# Swaps in a minibinder against a DUF4426 domain-containing protein

The target is a DUF4426 domain-containing protein from Gammaproteobacteria.

Target sequence: MLAKKASILAILVLFFSSYAMAGDLRTDDGYVIYYNALNTTMLPKEVARAYGIVRSKNRAMLNVSVRKGGEGSLLQTKAVLAKVTAQAVNLTGQLKKLDMRRIEEGNADQRAIYYIAVFSITNEEMWNFTINVEPENQAKVEEIKFRQQFFVD

Starting binder, the first baseline: SEERERIEEAAAEAKQKLKKLVKRYREKLKEKKETGDDDLDEQIDDLRGSILFFIVEYQLLKNKLAQ

Predicted structure:
Amino acid sequence: MLAKKASILAILVLFFSSYAMAGDLRTDDGYVIYYNALNTTMLPKEVARAYGIVRSKNRAMLNVSVRKGGEGSLLQTKAVLAKVTAQAVNLTGQLKKLDMRRIEEGNADQRAIYYIAVFSITNEEMWNFTINVEPENQAKVEEIKFRQQFFVD
Amino acid sequence: SEERERIEEAAAEAKQKLKKLVKRYREKLKEKKETGDDDLDEQIDDLRGSILFFIVEYQLLKNKLAQ
């Protein structure tokens, strides 16, 4: 009876872990990694131009930000450099290695650092992302997996 | 239901903040063009970074609603 309930709870935890959502990962050594993918049409024209991004309904952008410090507020964290790689696999097993590049804004202690990749999408396409993040001065790689469906309509 | 409503409200607030930031960003770009004032460059860079941040936050909230 008790072992059966523990098994059901373990299964539920695994399901939540399998459906890890776009959002954030807090590491035990004080980093927080924000990740999300969005359609490039959400970028204002002037912002997209400043970053060399072509806005298109058939293109999405993966965005990864690595920060350190703070106690639950993004504004109280500081951006840090990292090695960021990513890939996406669709439901038919097609693999895309994403070409991550760094964007930096601001000066010195107030830097905003983003790692972005732009890639092609089709309507209703489901992608499984794997992101590997190695924050600077750390020999530890954090792996993030999440699933996202894209719409171009 | 209460949590979904809170997320919907947060998404709407993020969208409104994003609209205000984009308006301010465009106003600063125009001011820079008209005045040539290099002191505006830091403000322009900060606004651009804030816009990207709130685009990401808005998308994160929308993703939660789609689940």
């Amino acid at each position: 009876m008790l072992a059966k309930k523990a098994s059901i709870l373990a299964i539920l935890v695994l399901f939540f872990s399998s459906y890890a959502m776009a959002g954030d990962l807090r590491t035990d050594d004080g980093y927080v990694i924000y990740y999300n993918a969005l359609n490039t049409t959400m970028l204002p024209k002037e912002v997209a131009r400043a970053y060399g991004i072509v806005r298109s309904k058939n293109r999405a952008m993966l965005n990864v930000s690595v920060r350190k410090g703070g106690e639950g507020s993004l504004l109280q964290t500081k951006a840090v450099l990292a090695k960021v790689t990513a890939q996406a696999v669709n439901l038919t097993g097609q693999l895309k290695k994403l070409d991550m590049r760094r964007i930096e804004e601001g000066n010195a202690d107030q830097r905003a650092i983003y790692y972005i990749a732009v890639f092609s999408i089709t309507n209703e396409e489901m992608w499984n992302f794997t992101i590997n993040v190695e924050p600077e001065n750390q020999a530890k790689v954090e792996e993030i997996k999440f699933r996202q469906q894209f719409f171009v309509d | 239901s209460e949590e979904r409503e809170r997320i919907e409200e947060a998404a709407a607030e993020a969208k409104q903040k994003l609209k205000k930031l984009v308006k301010r960003y465009r106003e600063k770009l125009k001011e820079k063009k008209e005045t040539g004032d290099d002191d505006l460059d830091e403000q322009i860079d900060d606004l651009r970074g804030s816009i990207l941040f709130f685009i990401v936050e808005y998308q994160l909230l929308k993703n939660k609603l789609a689940q």

All structures and binding effects described here are computed predictions, not measurements.

## E42T/I51Y

E42T/I51Y reads as a non-event for predicted binding. On the binder's second helix, an acid becomes a small neutral residue and an isoleucine becomes a larger aromatic one. Neither this candidate nor the starting binder can be placed reliably on the target, so contacts offer no explanation. The baseline stays.

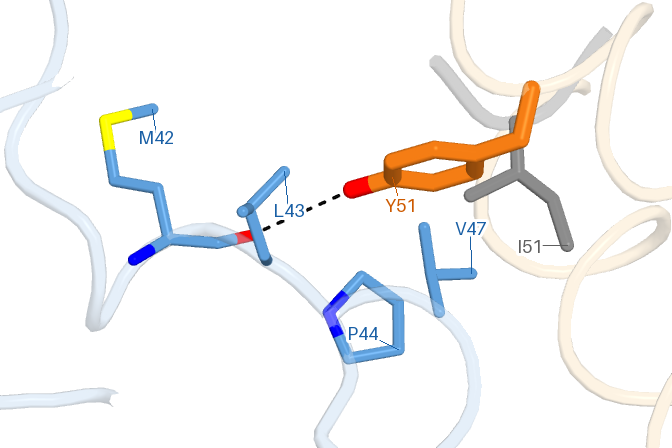
I51Y near target Met42, Leu43, Pro44 and Val47, with the old side chain gray, the new one orange and target residues blue. In every panel, a dashed line is a polar contact in that particular model; the description keeps to bonds found in a majority of the models.

## R26A/L52E

R26A/L52E versus the baseline in predicted binding: advantage to the baseline. The binder gives up a positive charge on its first helix and trades a hydrophobic side chain for an acid on its second. Its placement remains uncertain, and the loss cannot be assigned to either swap.

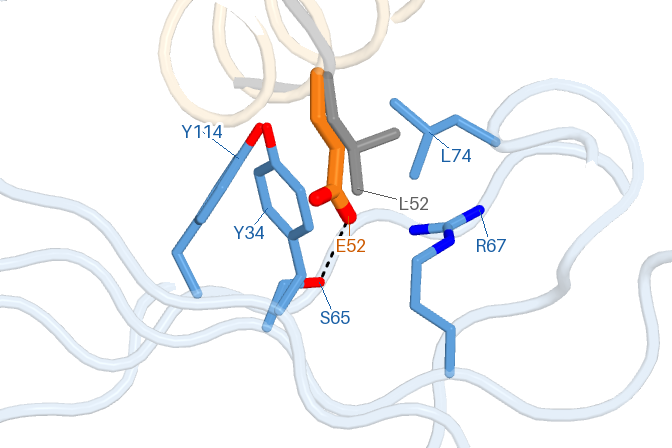
L52E near target Tyr34, Arg67, Leu74 and Tyr114, with the old binder overlaid on the new pose.

## V22W

The complex with the binder bearing V22W is predicted to be looser than with the baseline. Tryptophan is much bulkier than valine and may be too large for this site on the first helix, though there is no dependable model of either complex to check that against.

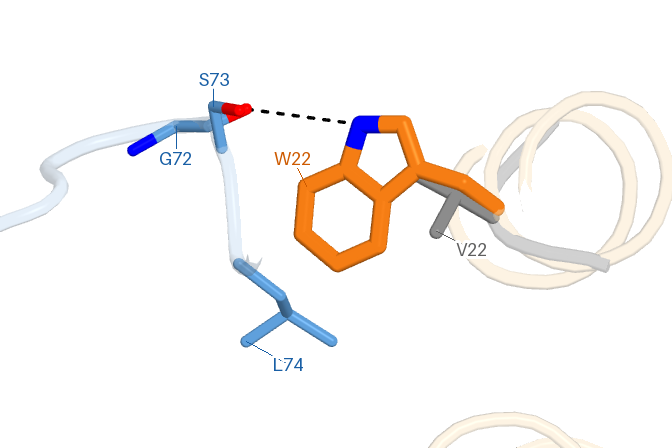
V22W near target Gly72, Ser73 and Leu74, with the old binder overlaid on the new pose.

## R48L/L52Y

The predicted call on R48L/L52Y: it reduces binding. These swaps, a turn apart on the second helix, remove a positive charge and add an aromatic ring. How the binder sits is still unresolved, leaving the cause open, and the starting sequence remains the baseline.

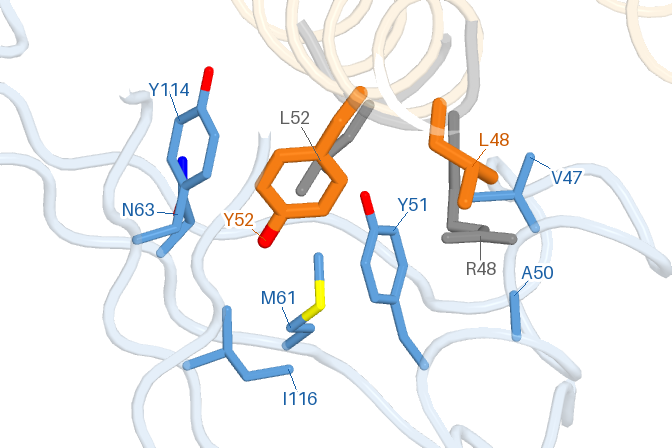
R48L/L52Y near target Val47, Ala50, Tyr51 and Tyr114, with the old binder overlaid on the new pose.

## F53D/F54Y

When you put F53D/F54Y into the binder, predicted affinity rises sharply. A well-defined complex now appears. On the second helix, binder Asp53 forms a salt bridge with target Arg67, rests against target Leu74, and hydrogen-bonds to target Tyr114 through both side chain and backbone. Binder Tyr54 lies against target Leu75.

Phenylalanine cannot supply that charge pairing, which plausibly helps fix the helix in place, but the gain belongs to the two swaps together. This candidate becomes the baseline.

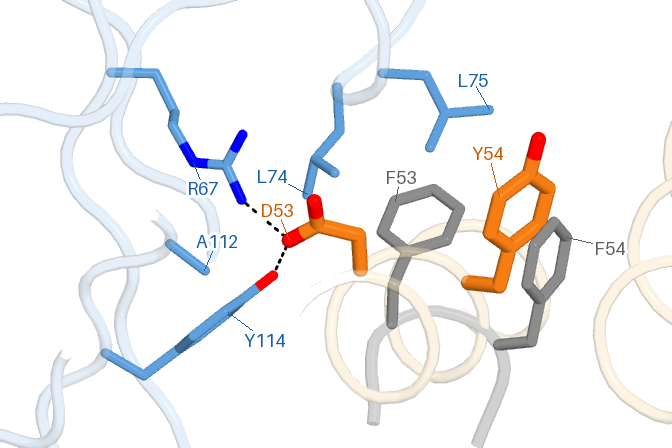
F53D/F54Y with target Arg67, Leu74, Leu75 and Tyr114.

## L52F/L60V

L52F/L60V reads as a loss for predicted binding. Binder Phe52 keeps the leucine's contacts with target Tyr51 and Tyr114 and also reaches Met61 and Asn63. Binder Leu60 fits against target Ala22, Gly23, Tyr34 and Leu74, whereas the shorter valine only skims that area.

Binder Glu57 gains a hydrogen bond to the backbone of target Leu74, while binder Gln59 loses its bond to target Asn36. Thinner packing at position 60 may outweigh the additions.

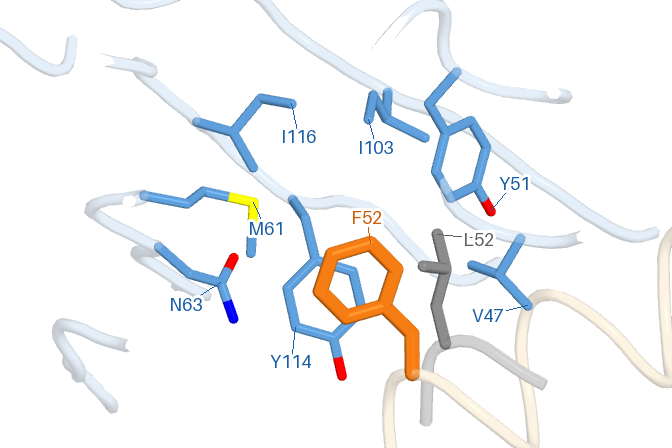
L52F with target Tyr51, Met61, Asn63 and Tyr114.

## V22F/L52V

V22F/L52V versus the baseline in predicted binding: a large advantage to the baseline. Both positions keep their target partners, Pro44 for binder residue 22 and Tyr51 and Tyr114 for residue 52. However, binder Tyr25 and Ile51 come away from target Val47, and binder Arg26 from target Glu46. Enlarging one side chain while shrinking the other may shift how the helices sit.

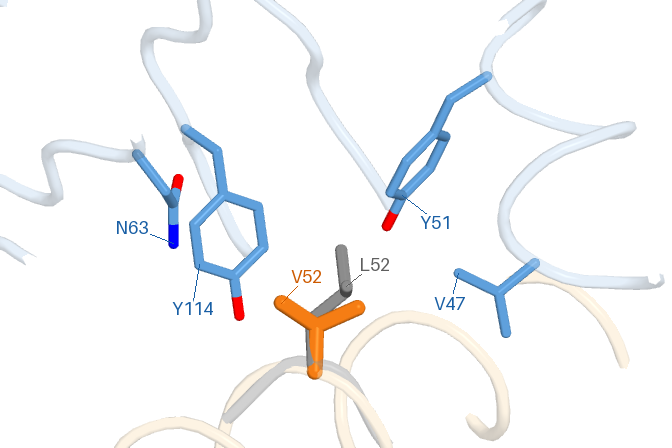
L52V near target Val47, Tyr51, Asn63 and Tyr114, with the old binder overlaid on the new pose.

## L52K

The complex with the binder bearing L52K is predicted to be far looser than with the baseline. Binder Leu52 nestles against target Tyr51 and Tyr114, and with lysine there the binder has no clear placement. The likely reason is the cost of burying a charge against these aromatic rings.

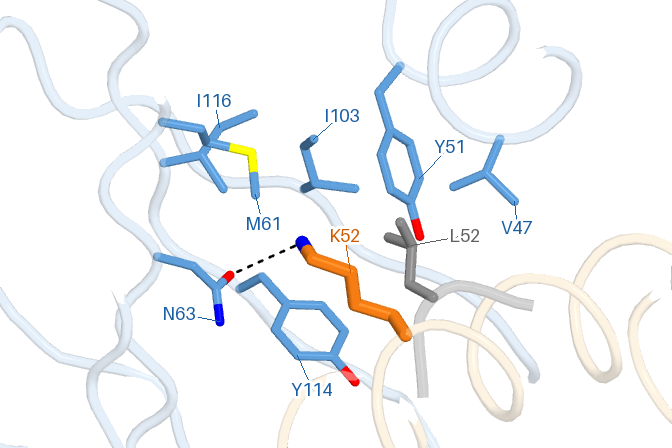
L52K with target Val47, Tyr51, Ile103 and Tyr114.

## Y25R/G49Y

The predicted call on Y25R/G49Y: it greatly reduces binding. In the baseline, Tyr25 on the binder's first helix leans on target Glu46 and Val47, while binder Gly49 on the second grazes target Glu105 and Ala112. The candidate cannot be positioned with confidence. Lost aromatic packing and new bulk where glycine allows a close approach could both contribute.

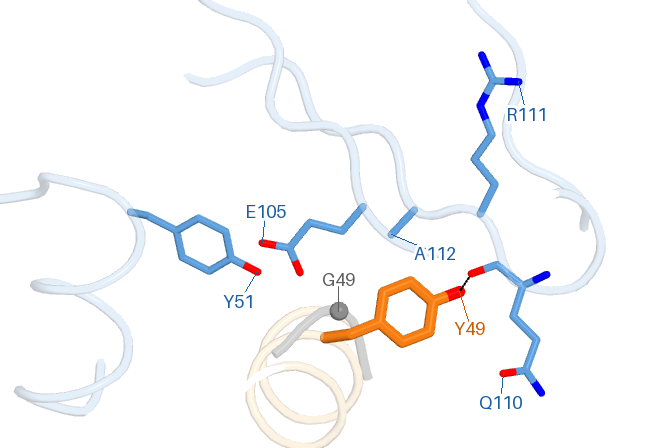
G49Y with target Tyr51, Glu105 and Ala112.

## G49Y/Y54L

When you put G49Y/Y54L into the binder, predicted affinity falls steeply. Binder Tyr49 meets target Ala112, and binder Leu52 picks up target Val47. But target Leu75 loses its packing with binder residues 54 and 57, and the new Leu54 finds no lasting partner. Both candidates with G49Y fare badly, suggesting that space is limited there, although that swap is never tested alone.

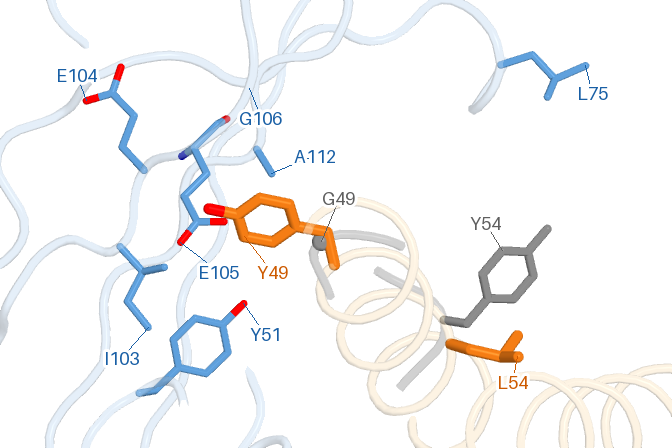
G49Y/Y54L with target Tyr51, Leu75, Glu105 and Ala112.

## Y25W/L60W

Y25W/L60W reads as a large loss for predicted binding. The baseline sets binder Tyr25 against target Glu46 and Val47, and binder Leu60 against target Ala22, Gly23, Tyr34 and Leu74. With tryptophan at both sites, no reliable binding arrangement emerges. Either ring could be too bulky for its patch.

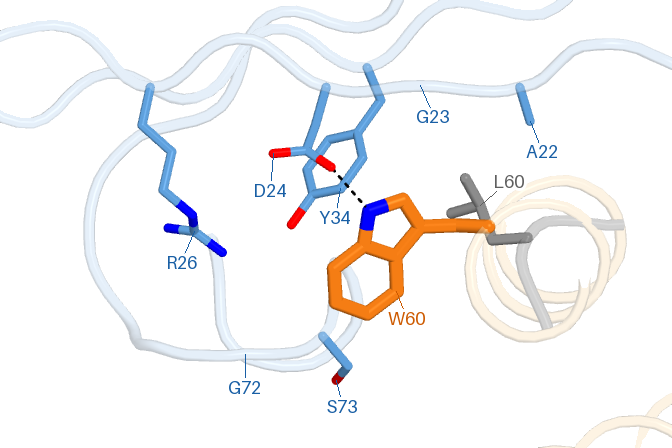
L60W with target Ala22, Gly23, Asp24 and Tyr34.

## D53E/E57R

D53E/E57R versus the baseline in predicted binding: the baseline leads by a wide margin. Binder Glu53 keeps the aspartate's charge but loses its salt bridge to target Arg67 and its hydrogen bonds to Tyr114, perhaps because the extra methylene misplaces the carboxylate.

Binder Arg57 gives up the glutamate's packing on target Leu75 and only brushes Leu74. The bond from binder Gln59 to target Asn36 also goes. Either swap could be responsible.

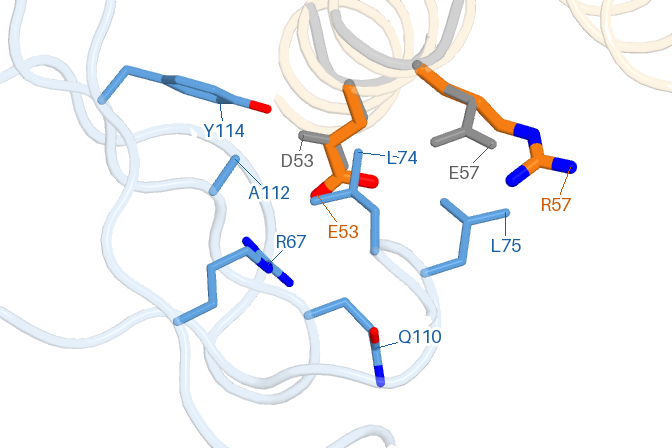
D53E/E57R near target Arg67, Leu74, Leu75 and Tyr114, with the old binder overlaid on the new pose.

## V56Q

The complex with the binder bearing V56Q is predicted to be tighter than with the baseline. Val56, on the binder's second helix, offers only nonpolar contact with target Leu74 and Tyr114. Glutamine keeps that and reaches further along the target's strands, lying against Tyr34 and hydrogen-bonding to the backbones of Tyr34 and Asn63 and to the side chains of Asn36 and Ser65.

Binder Arg48 gains a hydrogen bond to target Tyr51, as does the backbone of binder Leu52 to target Tyr114, while binder Gln59 loses its bond to target Asn36. An amide can both donate and accept hydrogen bonds, so it probably satisfies polar groups that valine cannot. V56Q joins the baseline.

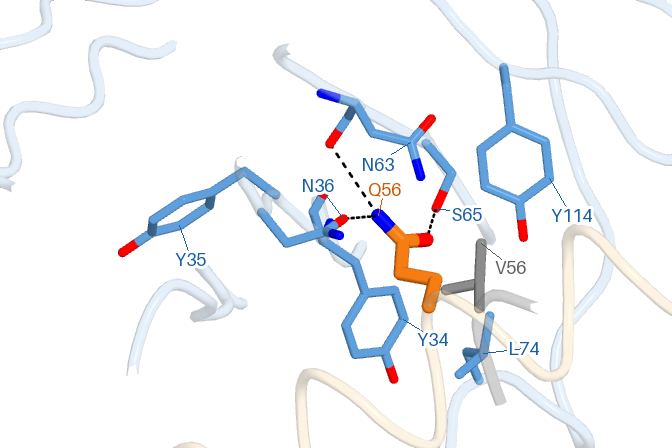
V56Q with target Tyr34, Asn36, Asn63, Ser65 and Tyr114.

## D45S/I51M

The predicted call on D45S/I51M: it enhances binding. Asp45, on the binder's second helix, sits close to the like charge of target Glu105. Serine removes that likely repulsion and hydrogen-bonds to Glu105 and to the backbone of target Gly106. Binder Met51 touches target Val47, as the isoleucine does.

Nearby packing rearranges: binder Leu18 gains target Pro44, and binder Ile55 gains target Leu43 and Pro44. Binder Tyr25, Leu29 and Asp46 lose interactions with target Val47, Glu46 and Asn107, respectively. Charge relief is a plausible explanation, but neither swap is isolated. Both enter the baseline.

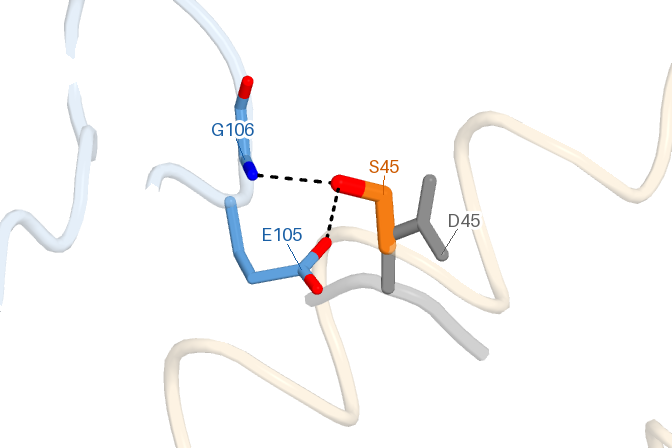
D45S with target Glu105 and Gly106.

## E42D/L52I

When you put E42D/L52I into the binder, predicted affinity drops sharply. Binder Glu42 only grazes target Asn107, and the shorter aspartate makes no consistent contact. Binder Ile52 still meets target Tyr51 and Tyr114, but its backbone no longer bonds to Tyr114, and binder Arg48 leaves target Ala50. Branching next to the backbone may fit poorly here, which would agree with the candidate carrying L52V.

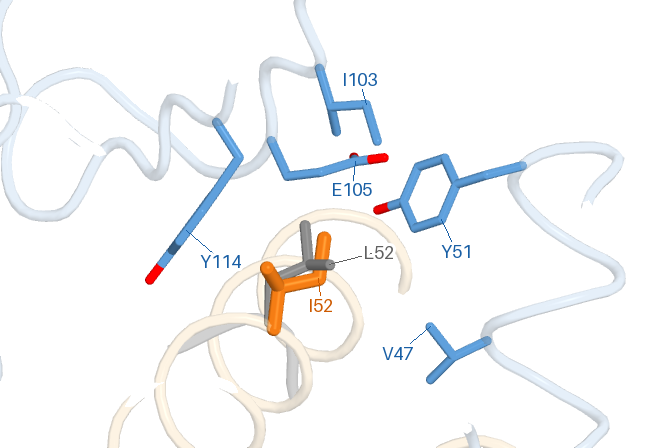
L52I with target Val47, Tyr51, Ile103 and Tyr114.

## S45L/E57F

S45L/E57F reads as a heavy loss for predicted binding. Leucine lacks the hydroxyl of binder Ser45, and the hydrogen bonds to target Glu105 and Gly106 give way to glancing contact. Binder Phe57 keeps target Leu75 but drops the glutamate's contact with Leu74. The missing polar bonds may well matter, although the phenylalanine could share the blame.

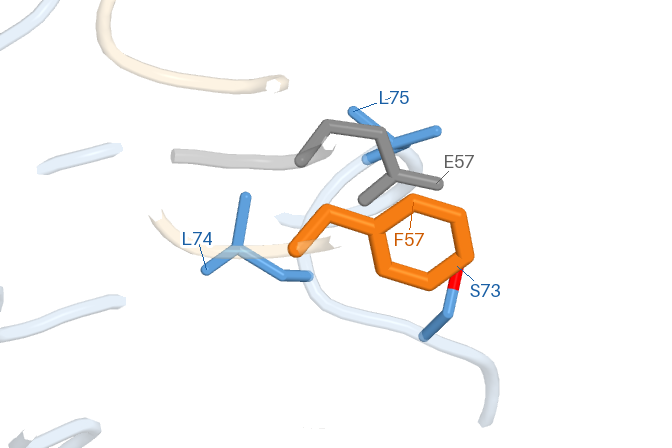
E57F with target Ser73, Leu74 and Leu75.

## D46I/E57K

D46I/E57K versus the baseline in predicted binding: roughly a tie. Binder Ile46 settles against target Gly106 and Asn107, which the aspartate hardly reaches, while binder Lys57 keeps target Leu75 but not Leu74. Binder Glu42 gains a hydrogen bond to target Asn107.

Binder Asp53 picks up target Leu75 but loses its salt bridge to Arg67, and binder Gln56 loses its bonds to target Tyr34 and Asn36. Gains and losses appear to cancel, and the baseline is unchanged.

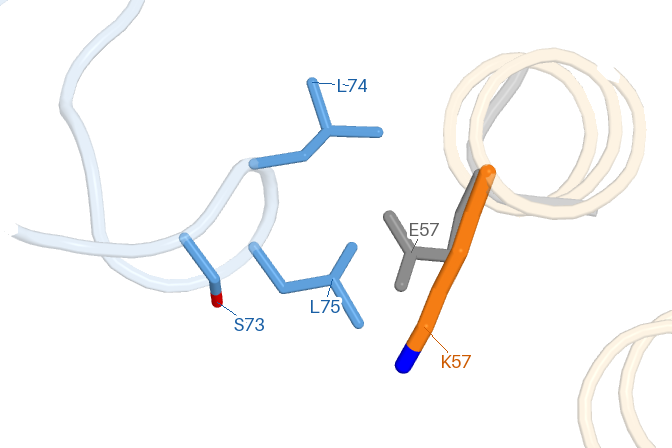
E57K with target Ser73, Leu74 and Leu75.

## D53M

The complex with the binder bearing D53M is predicted to be looser than with the baseline. Methionine lies against target Leu74 and Leu75 and bonds to Tyr114 through its backbone, but lacks the aspartate's side-chain links to target Arg67 and Tyr114.

Binder Glu42 gains a bond to target Asn107. However, binder Leu52 loses its bond to target Tyr114, and binder Gln56 loses its Tyr114 packing and its bond to target Asn63. Since D46I/E57K tolerates losing the salt bridge, this wider disruption may be what counts. The swap is not kept.

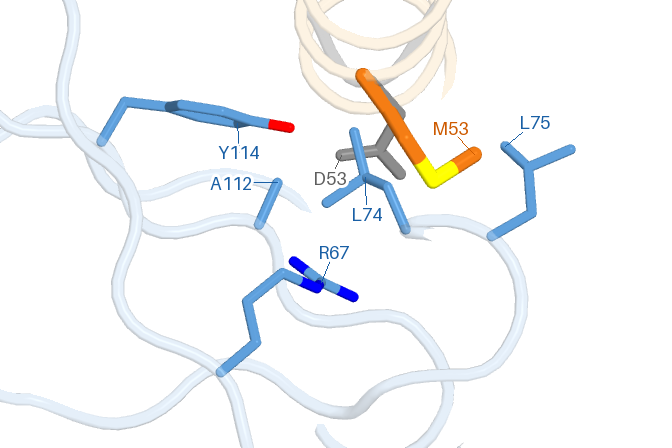
D53M with target Arg67, Leu74, Leu75 and Tyr114.

## D45S/I51M/F53D/F54Y/V56Q

The best design carries these five swaps. It is predicted to bind far better than the starting binder, with a confidently modelled interface.

Final sequence: SEERERIEEAAAEAKQKLKKLVKRYREKLKEKKETGDDDLDEQISDLRGSMLDYIQEYQLLKNKLAQ

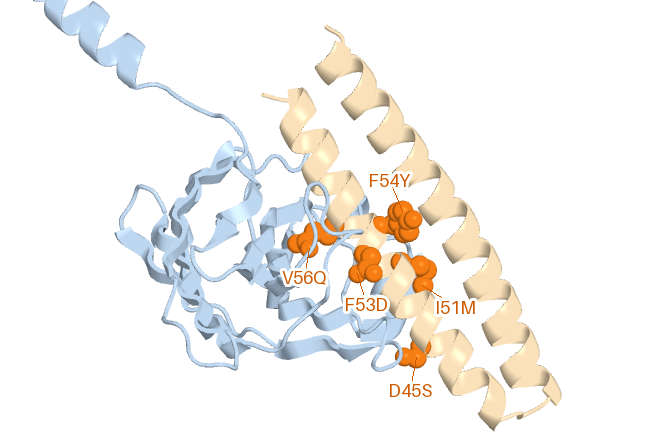
The whole final complex, with the target pale blue, the binder pale orange and side chains that differ from the start as orange spheres.

## What this target wants from a binder

The predictions favor a binder whose second helix combines well-placed polar groups with hydrophobic packing. Binder Gln56 supplies an amide for target Tyr34, Asn36, Asn63 and Ser65, and binder Asp53 a short acid for target Arg67 and Tyr114. Single swaps support both choices. A small neutral hydroxyl at binder position 45 appears to suit target Glu105, on evidence from paired swaps.

For packing, the models favor binder Leu52 against target Tyr51 and Tyr114, binder Tyr54 against target Leu75, and binder Leu60 against target Ala22, Gly23 and Tyr34. Nonpolar binder residues Leu18, Val22, Met51 and Ile55 cover the target around Pro44 and Val47, while binder Tyr25 and Arg26 engage target Glu46, and binder Arg48 pairs with target Glu105.

The predictions argue against replacing binder Leu52, especially with lysine, as every candidate that changes it scores below its baseline. More tentatively, they disfavor extra bulk at binder positions 22 and 49, replacing Tyr25, resizing Leu60, a longer acid at 53, and an acid or leucine at 45.